# Substitutions in a nanobody designed against a HutD family protein

The target is a HutD family protein from *Cohaesibacter*.

Target sequence: MREGAQSASAWHSEELSMKLLSAAGHRCMPWKNGKGETVEIAISPEGAALSEFDWRLSMASVTEPGPFSPFPGIARVLAIVSGGGLQLILSGREVRVERHGQAIAFSGTEMVTSVPFEGPVRDLNLMVREDRYLAAIERLSGEYEQTLAVAEGITFIVALSSCHVTDENTVYRLDPLDALRLDPGDPQVRLDGSGGRYEILVARIIETSSPMAGLPETN

Starting nanobody, numbered sequentially along the chain: QLQLVESGGGLVQAGGSLRLSCTASGFSFGMGWFRQGPGKEREFVASINNFSGSTYYADSVKGRFTISRDNAKNTLYLQMNSLKSEDTAVYYCAAARIFGSLSAGAEDAYNYWGKGTRVTVSS

The predicted pose of the binder on its target:
């Protein structure tokens, strides 16, 4: 066992906090059609198949035009991580999603084709069961320390530049594409760029009441 | 099921001001105002991300209208200043389960709607 000092991945759980999701640890999943690949940051339940998840946070690398896979019963929120962006062709309309712009929300049942522009494109994609969850993605940047409150539900911070995220006892050093998971009850965190500008994407997921019990009586 | 109840509409002279309120029965990430004028399609007015406080406005109301939220009261506001006869409409509060700011102006991004409050601007 090449333990202790040389391998940190198997038994340094406190140094590899369950909250920190390093970019090197994200699972890479090339698309069957060969037109891109997906890196899974987190999925619930853990290990769920693509037909069985409750929610999923992933990054996709898009190299050429092509369709998105449909996901019945799923809502999606998408923002650009790198590259120029994606032109999305959705059910009779087109939307331009740009690198420094905000996220777009759409139904996973919608017929969507994407066309990347201005270099290789990577996007952040949050998928949730549309009748069971609230979800959002927002871009946040700054030059000075700022506080990020922990909401009800799950929060993911995805770094687009190097930054520090500090809770009451721990400093998390995030490099580009690292993610940090915050759960309900966690203390609020402070963000800073170590004297420089930083940029992150914040994804939030809140579970709601059962969709069948919470829907309006038939209409 | 999220319930949304608007209030504050009424008759006002051109150049005047009104403040609309919308009380929500629960949280959502995105809330906003839409309006439908006589003989027109319903159109986007303004929205807010209830977590971050980021706001978005239709060009026709920028500089005149201000959207805000009181998180403690779960209430959304629209302060309307410098009102014009073209602002005459039924104003609807709306909420989205799934929110991205590029979707803020899209009517179909919103899952829950109030019954509306009427604003009439006399010339």
């Amino acid at each position: 066992m090449r333990e202790g000092a040389q391998s940190a991945s198997a038994w340094h759980s406190e140094e590899l906090s369950m909250k920190l999701l390093s970019a090197a640890g994200h699972r890479c999943m090339p698309w069957k059609n060969g037109k891109g690949e997906t890196v899974e940051i987190a999925i619930s339940p853990e290990g769920a198949a693509l037909s069985e998840f409750d929610w999923r946070l992933s990054m996709a690398s898009v190299t050429e035009p092509g369709p998105f896979s449909p996901f019945p019963g799923i809502a999606r929120v998408l923002a650009i991580v790198s590259g120029g962006g994606l032109q999305l062709i959705l059910s009779g309309r087109e939307v331009r999603v740009e690198r420094h712009g905000q996220a777009i929300a759409f139904s996973g049942t919608e017929m969507v084709t994407s066309v990347p522009f201005e270099g290789p494109v990577r996007d952040l994609n949050l998928m949730v069961r549309e009748d069971r969850y609230l979800a959002a993605i927002e871009r946040l940047s700054g030059e000075y320390e700022q506080t990020l409150a922990v909401a009800e539900g799950i929060t993911f911070i995805v770094a687009l530049s190097s930054c520090h995220v500090t809770d009451e006892n721990t400093v998390y050093r995030l490099d580009p594409l690292d993610a940090l998971r915050l759960d309900p009850g966690d203390p609020q965190v402070r963000l800073d760029g170590s004297g420089g500008r930083y940029e992150i994407l914040v994804a939030r997921i809140i579970e709601t009441s059962s969709p069948m019990a919470g829907l309006p009586e038939t209409n | 099921q999220l319930q949304l109840v608007e209030s504050g509409g009424g008759l006002v002279q051109a150049g005047g001001s009104l403040r609309l309120s919308c009380t929500a029965s629960g949280f959502s990430f995105g809330m906003g105002w839409f309006r439908q004028g006589p003989g027109k399609e319903r159109e986007f007015v303004a929205s807010i991300n209830n977590f971050s406080g980021s706001t978005y406005y239709a060009d026709s109301v920028k500089g005149r209208f201000t959207i805000s939220r009181d998180n403690a009261k779960n209430t959304l506001y629209l302060q309307m200043n410098s009102l014009k006869s073209e602002d005459t409409a039924v104003y609807y509060c709306a909420a989205a389960r799934i929110f991205g700011s590029l979707s803020a102006g899209a009517e179909d991004a919103y899952n829950y709607w109030g019954k509306g409050t009427r604003v009439t601007v006399s010339s």

All structures and outcomes are computed rather than measured, with each effect drawn from a comparison of predicted interfaces.

## Trial 1: tyrosine 56 to phenylalanine, leucine 102 to phenylalanine

Binder Tyr56 has no stable contact, whereas Leu102 lies against target Val97 and Gln102 to Ile104, pairing backbones with Ala103. With both replaced, predicted affinity falls sharply relative to the parent, the best design so far. The variant cannot be placed reliably, and neither substitution can be singled out.

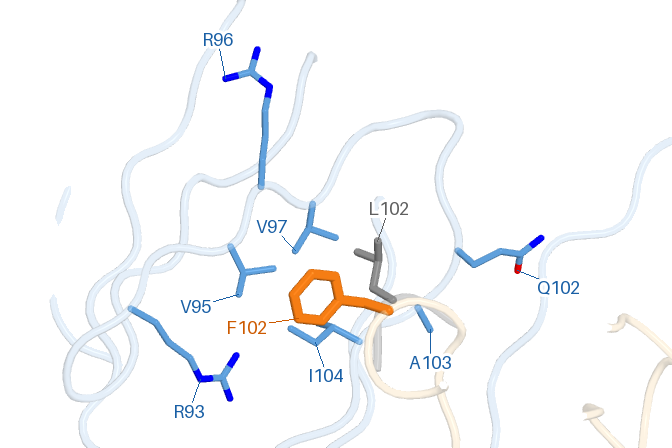
Leucine 102 to phenylalanine, with the old side chain gray, the new one orange, and target residues including Val97 and Ile104 blue. Throughout, dashed lines are the polar contacts of just the one model drawn; the text follows the consensus of the predictions, so the two can differ.

## Trial 2: serine 28 to asparagine, serine 52 to alanine

Binder Ser28 grazes target Leu134, and Ser52 hydrogen-bonds to target Glu138. The pair brings a large fall in predicted affinity and leaves the binding mode uncertain. Losing the hydroxyl that serves Glu138 may contribute, although it is not tested alone.

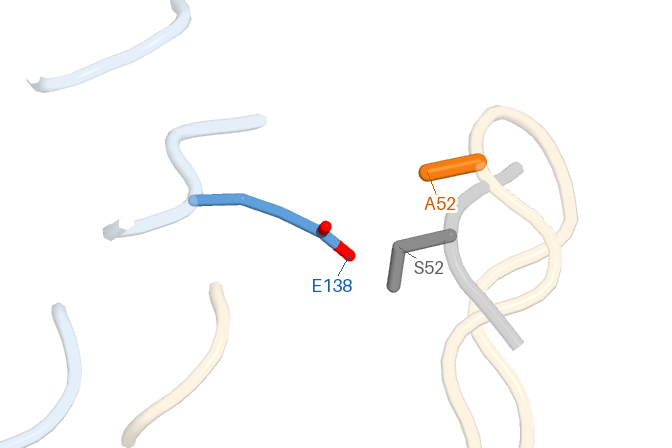
Serine 52 to alanine, beside target Glu138.

## Trial 3: isoleucine 98 to leucine

Binder Ile98 rests on target Ala75, Ala105, Leu134 and Ala135. Predicted affinity falls steeply with leucine. No dependable complex emerges, so contacts cannot explain the cost of so conservative a substitution.

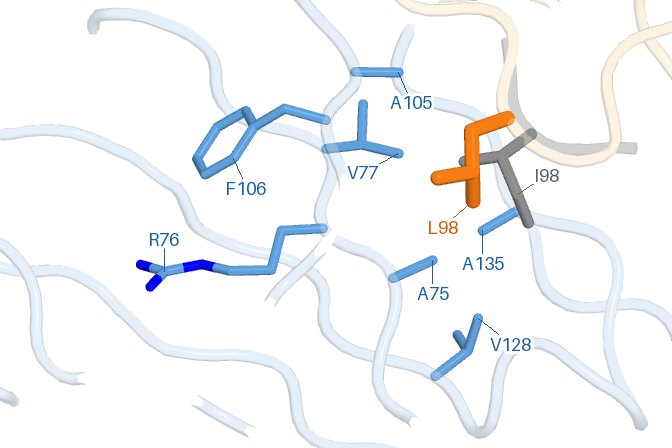
Isoleucine 98 to leucine, with target Ala75, Ala105 and Ala135.

## Trial 4: phenylalanine 27 to tryptophan

The ring of binder Phe27 covers target Leu134 and Ile206. With tryptophan, predicted affinity falls far below the parent's. The nanobody's placement becomes uncertain, perhaps because the larger ring fits this hydrophobic patch poorly.

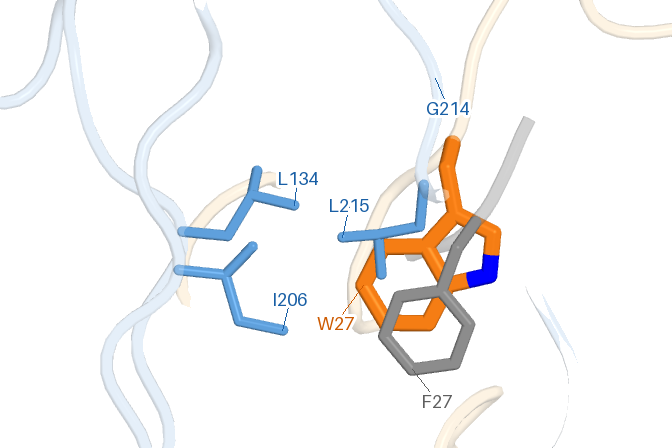
Phenylalanine 27 to tryptophan, near target Leu134 and Ile206.

## Trial 5: alanine 106 to glutamate

Binder Ala106 only just reaches target Arg93. Predicted affinity rises, and the substitution is carried forward. Glu106 forms a salt bridge with Arg93, so a longer side chain of complementary charge probably explains the gain. Binder Leu102 also trades packing against target Ala103 for Val95.

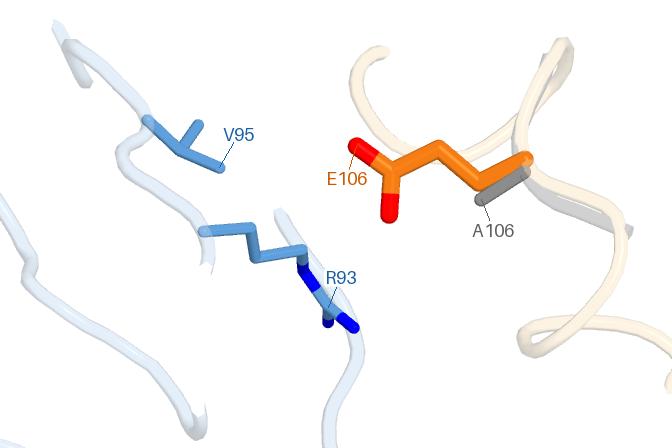
Alanine 106 to glutamate, with target Arg93 and Val95.

## Trial 6: phenylalanine 27 to methionine, isoleucine 98 to leucine

In the new parent, Phe27 contacts target Ile206, and Ile98 contacts target Ala75, Ala105, Leu134 and Ala135. A steep fall in predicted affinity follows the double substitution. Met27 meets target Leu134 instead of Ile206, while Leu98 exchanges Leu134 for target Val77. Either rearrangement could be responsible.

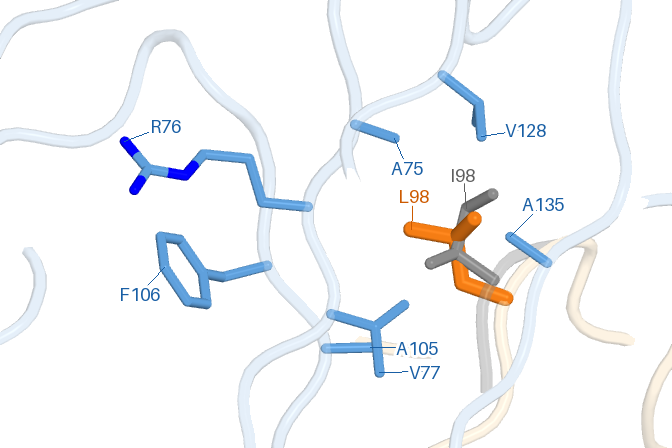
Isoleucine 98 to leucine, among target Ala75, Val77, Ala105 and Ala135.

## Trial 7: serine 28 to isoleucine

Binder Ser28 makes glancing contact with target Leu134. Predicted affinity is essentially unchanged, and the parent is kept. Isoleucine engages Leu134 no more closely, suggesting a peripheral position where added hydrophobic surface earns little.

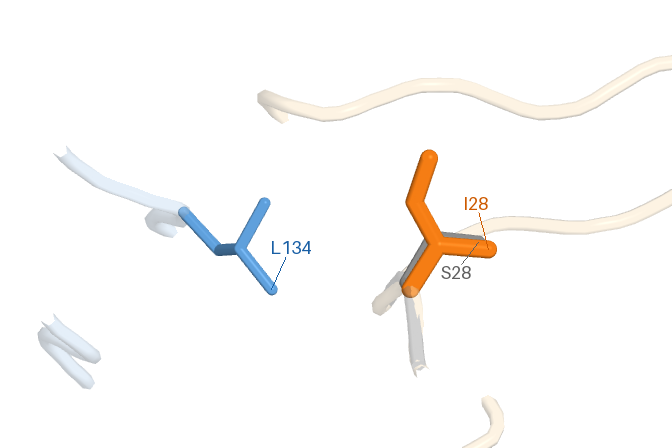
Serine 28 to isoleucine, beside target Leu134.

## Trial 8: glycine 100 to phenylalanine

Binder Gly100 lightly touches target Val77, Ala103 to Ala105, and Ile137. Adding the ring makes predicted affinity fall sharply. No reliable binding mode remains, plausibly because the loop runs too close to the target to admit a bulky side chain.

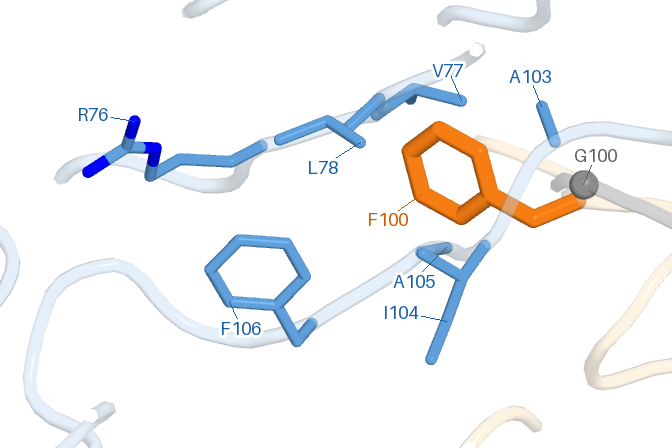
Glycine 100 to phenylalanine, overlaid on the parent's pose, with target Val77 and Ala103 to Ala105.

## Trial 9: phenylalanine 29 to tryptophan, glutamate 106 to tyrosine

Binder Phe29 spans target Leu134 to Ala136, Arg204 and Ile206, while Glu106 pairs with target Arg93. Predicted affinity falls by a wide margin, and the complex is poorly defined. Tyrosine cannot keep the salt bridge and tryptophan may crowd its site, but their effects are not separated.

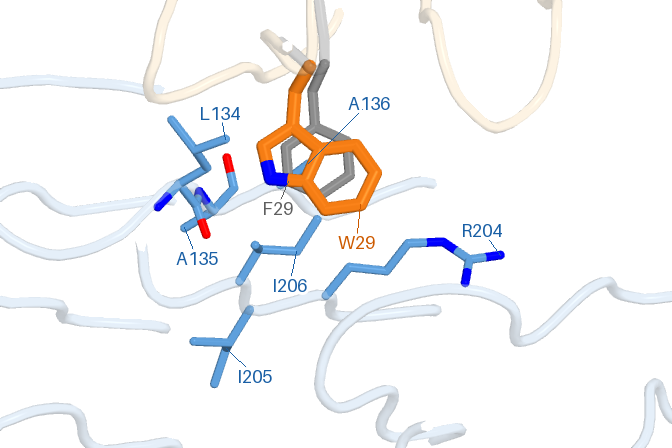
Phenylalanine 29 to tryptophan, near target Leu134, Arg204 and Ile206.

## Trial 10: serine 103 to asparagine, alanine 109 to isoleucine

Binder Ser103 hydrogen-bonds to the backbone of target Ala105, and binder Ala109 has no lasting contact. The result is a rise in predicted affinity, and both substitutions enter the parent. Asn103 keeps the bond and adds packing against target Ile104, while Ile109 brushes Ala105. Either addition may help offset two losses: binder Ile98 leaves Ala105, and binder Phe99 loses its backbone bond to target Ile137.

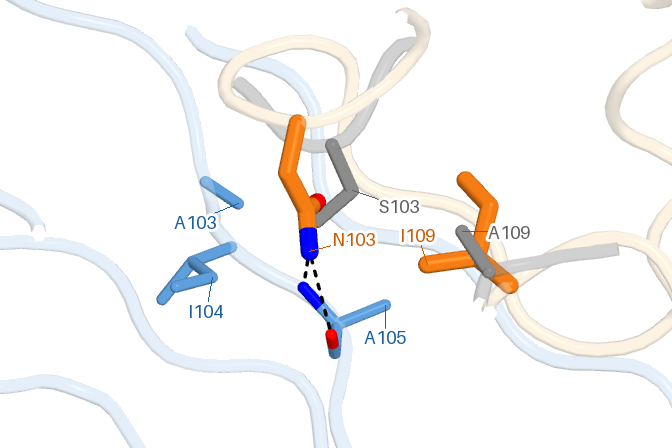
Serine 103 to asparagine and alanine 109 to isoleucine, with target Ala103, Ile104 and Ala105.

## Trial 11: phenylalanine 29 to alanine

Binder Phe29 still lies across target Leu134 to Ala136, Arg204 and Ile206. On removal of the ring, predicted affinity rises, and this variant becomes the parent. Ala29 merely skims Leu134 and Ala135, but binder Phe51 now reaches Ala136 and Phe99 recovers its backbone bond to target Ile137. Binder Ile98 regains target Ala105 while releasing Leu134. The ring, despite its contacts, may have kept neighbouring loops from seating well.

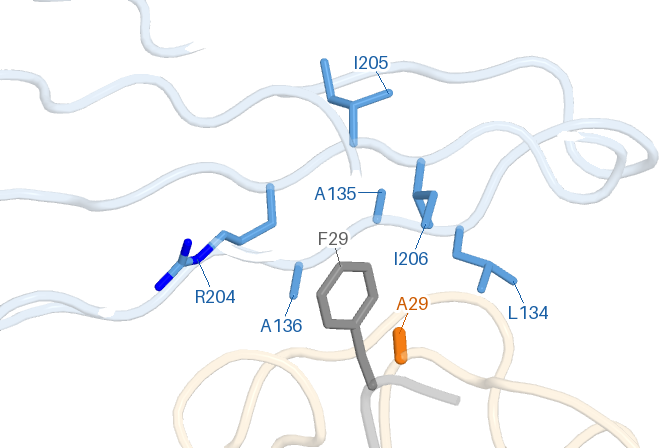
Phenylalanine 29 to alanine, with target Leu134 to Ala136, Arg204 and Ile206.

## Trial 12: leucine 102 to alanine

Binder Leu102 sits against target Val95, Val97 and Ile104 and pairs backbones with Ala103. Predicted affinity holds level, and leucine stays. Alanine loses both valines but retains Ile104 and the backbone bond, which may be the contacts that matter most here.

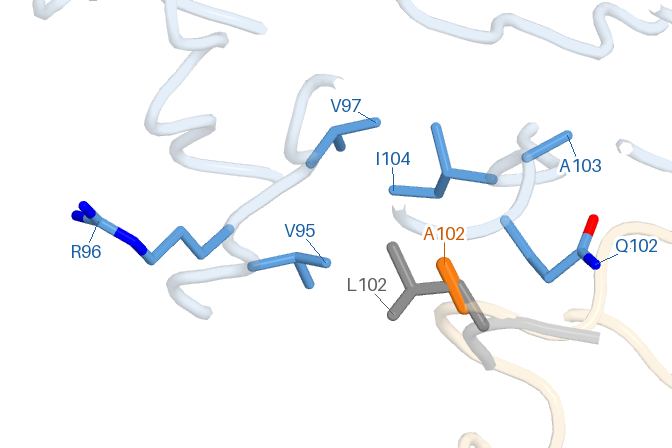
Leucine 102 to alanine, near target Val95, Val97 and Ile104.

## Trial 13: isoleucine 98 to threonine

Binder Ile98 now contacts target Ala75, Val77, Ala105 and Ala135. There is little change in predicted affinity, so the parent stands. The smaller, more polar threonine keeps only Ala75, implying that this parent does not depend on extensive packing here.

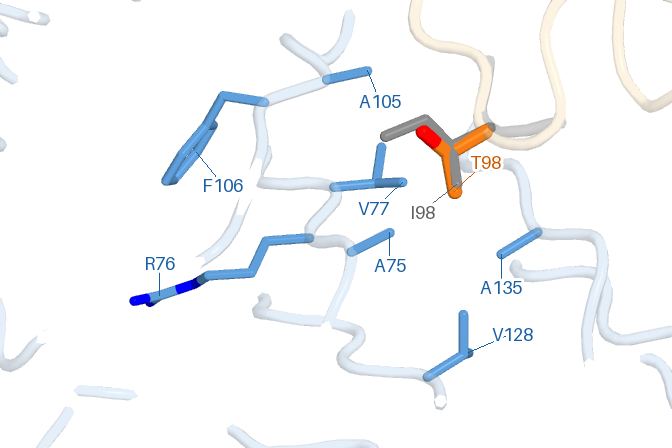
Isoleucine 98 to threonine, with target Ala75, Val77, Ala105 and Ala135.

## Trial 14: arginine 97 to tyrosine, glycine 100 to tyrosine

Binder Arg97 hydrogen-bonds to the backbone of target Glu130 and Tyr133, leans on Leu134 and pairs backbones with Ala135. Gly100 grazes target Val77, Ala103, Ala105 and Ile137. With two tyrosines, predicted affinity falls heavily. No trustworthy placement is found, which could reflect lost arginine bonds, crowding at position 100, or both.

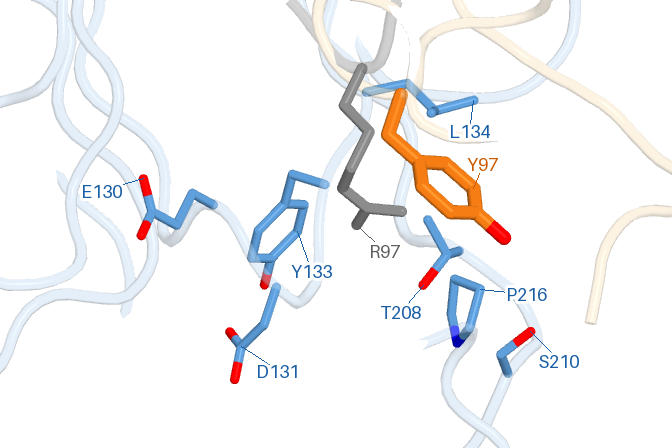
Arginine 97 to tyrosine, near target Glu130, Tyr133 and Leu134.

## Trial 15: isoleucine 98 to tyrosine

The parent's Ile98 occupies the patch formed by target Ala75, Val77, Ala105 and Ala135. Tyrosine leaves predicted affinity about where it was and is not adopted. It contacts target Ala75, Phe106 and Ala135, so the site appears open enough to take a ring.

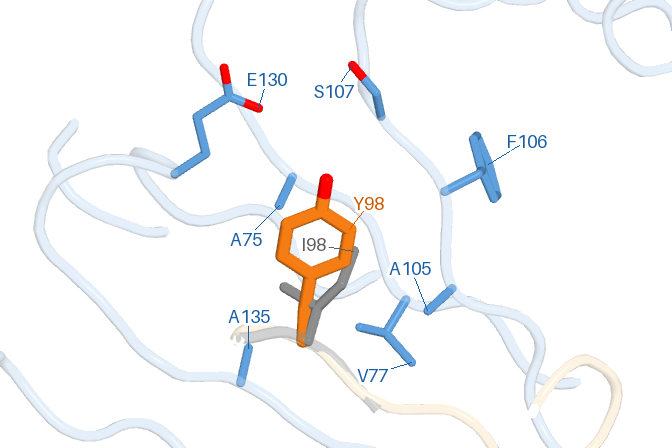
Isoleucine 98 to tyrosine, with target Ala75, Phe106 and Ala135.

## Trial 16: glycine 100 to leucine

Binder Gly100 lies just within reach of target Val77, Ala103, Ala105 and Ile137. Predicted affinity falls greatly with leucine. The new side chain presses against target Val77 and Ala103 to Ala105, and the nanobody shifts. Binder Phe51 gains target Ala135, but Arg97 and Ser101 lose their respective hydrogen bonds to target Tyr133 and Ala103, and Ile98 leaves target Ala105. The added bulk seems to pry the loop out of position.

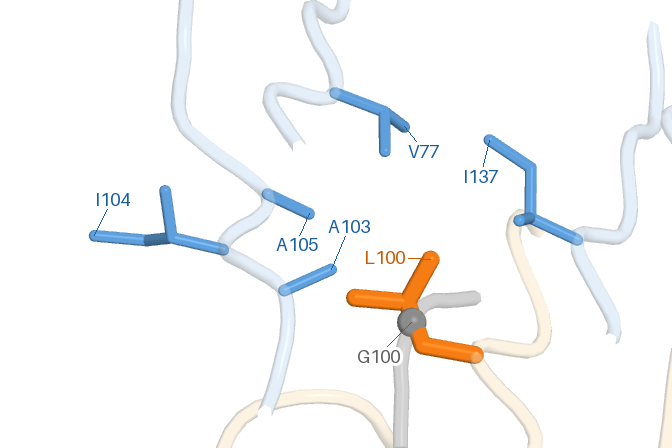
Glycine 100 to leucine, among target Val77, Ala103 to Ala105, and Ile137.

## Trial 17: isoleucine 98 to leucine

Binder Ile98 again starts against target Ala75, Val77, Ala105 and Ala135. This time predicted affinity scarcely moves, and isoleucine is retained. Leucine keeps all of these contacts except Ala135. The contrast with trial 3 suggests that the intervening substitutions make this position more tolerant.

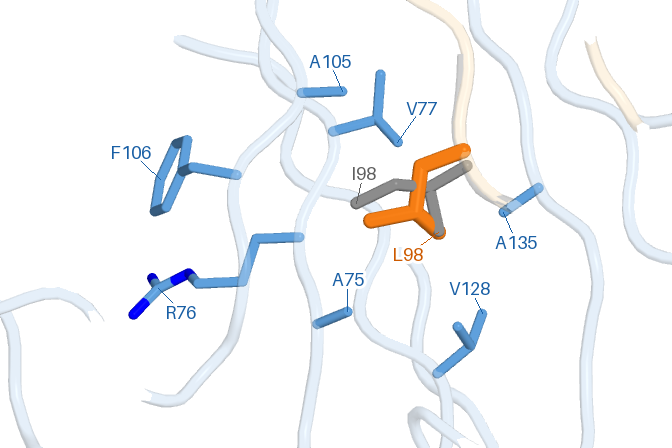
Isoleucine 98 to leucine, beside target Ala75, Val77 and Ala105.

## Final design

The best design combines phenylalanine 29 to alanine, serine 103 to asparagine, alanine 106 to glutamate and alanine 109 to isoleucine. Its predicted affinity is far above that of the start, and its interface is modelled with confidence.

Final sequence: QLQLVESGGGLVQAGGSLRLSCTASGFSAGMGWFRQGPGKEREFVASINNFSGSTYYADSVKGRFTISRDNAKNTLYLQMNSLKSEDTAVYYCAAARIFGSLNAGEEDIYNYWGKGTRVTVSS

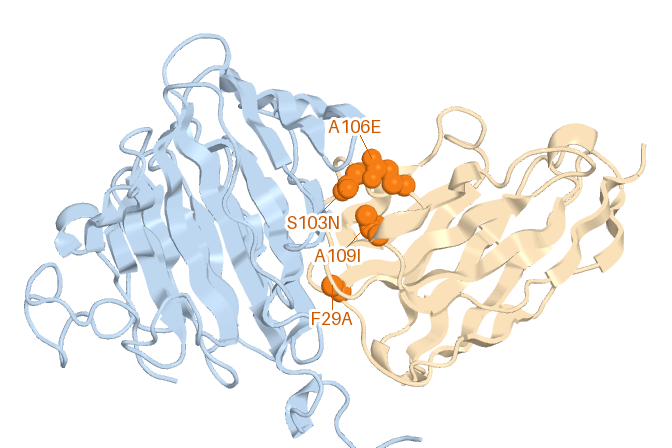
The final complex, with the target pale blue, the binder pale orange and side chains that differ from the start as orange spheres.

## What the predictions favor

Binder residues 97 to 103 carry the interface, largely through hydrogen bonds to the target's backbone. Arg97 and Phe99 pair with the target strand bearing Ala135 and Ile137, while Ser101, Leu102 and Asn103 engage target Ala103 to Ala105. Between these segments, the predictions favor glycine at position 100.

Around this core, they favor phenylalanine at binder position 27 against target Leu134 and Ile206, a small residue at 29, and glutamate at 106 opposite target Arg93. Asn103 and Ile109 are supported only as a pair. Binder Phe51 covers target Ala136, Arg204 and Ile206, and binder Ser52, Ser54 and Tyr56 offer hydroxyls to target Glu138, though none of these is varied alone.

Binder position 28 accepts isoleucine, and in the final design 102 accepts alanine and 98 accepts threonine, tyrosine or leucine, all without predicted gain. The predictions argue against bulk at 100 and tryptophan at 27. Less certainly, since the evidence comes from paired substitutions, they also discourage an aromatic residue at 102 and removal of the polar contacts made by Ser52 and Arg97.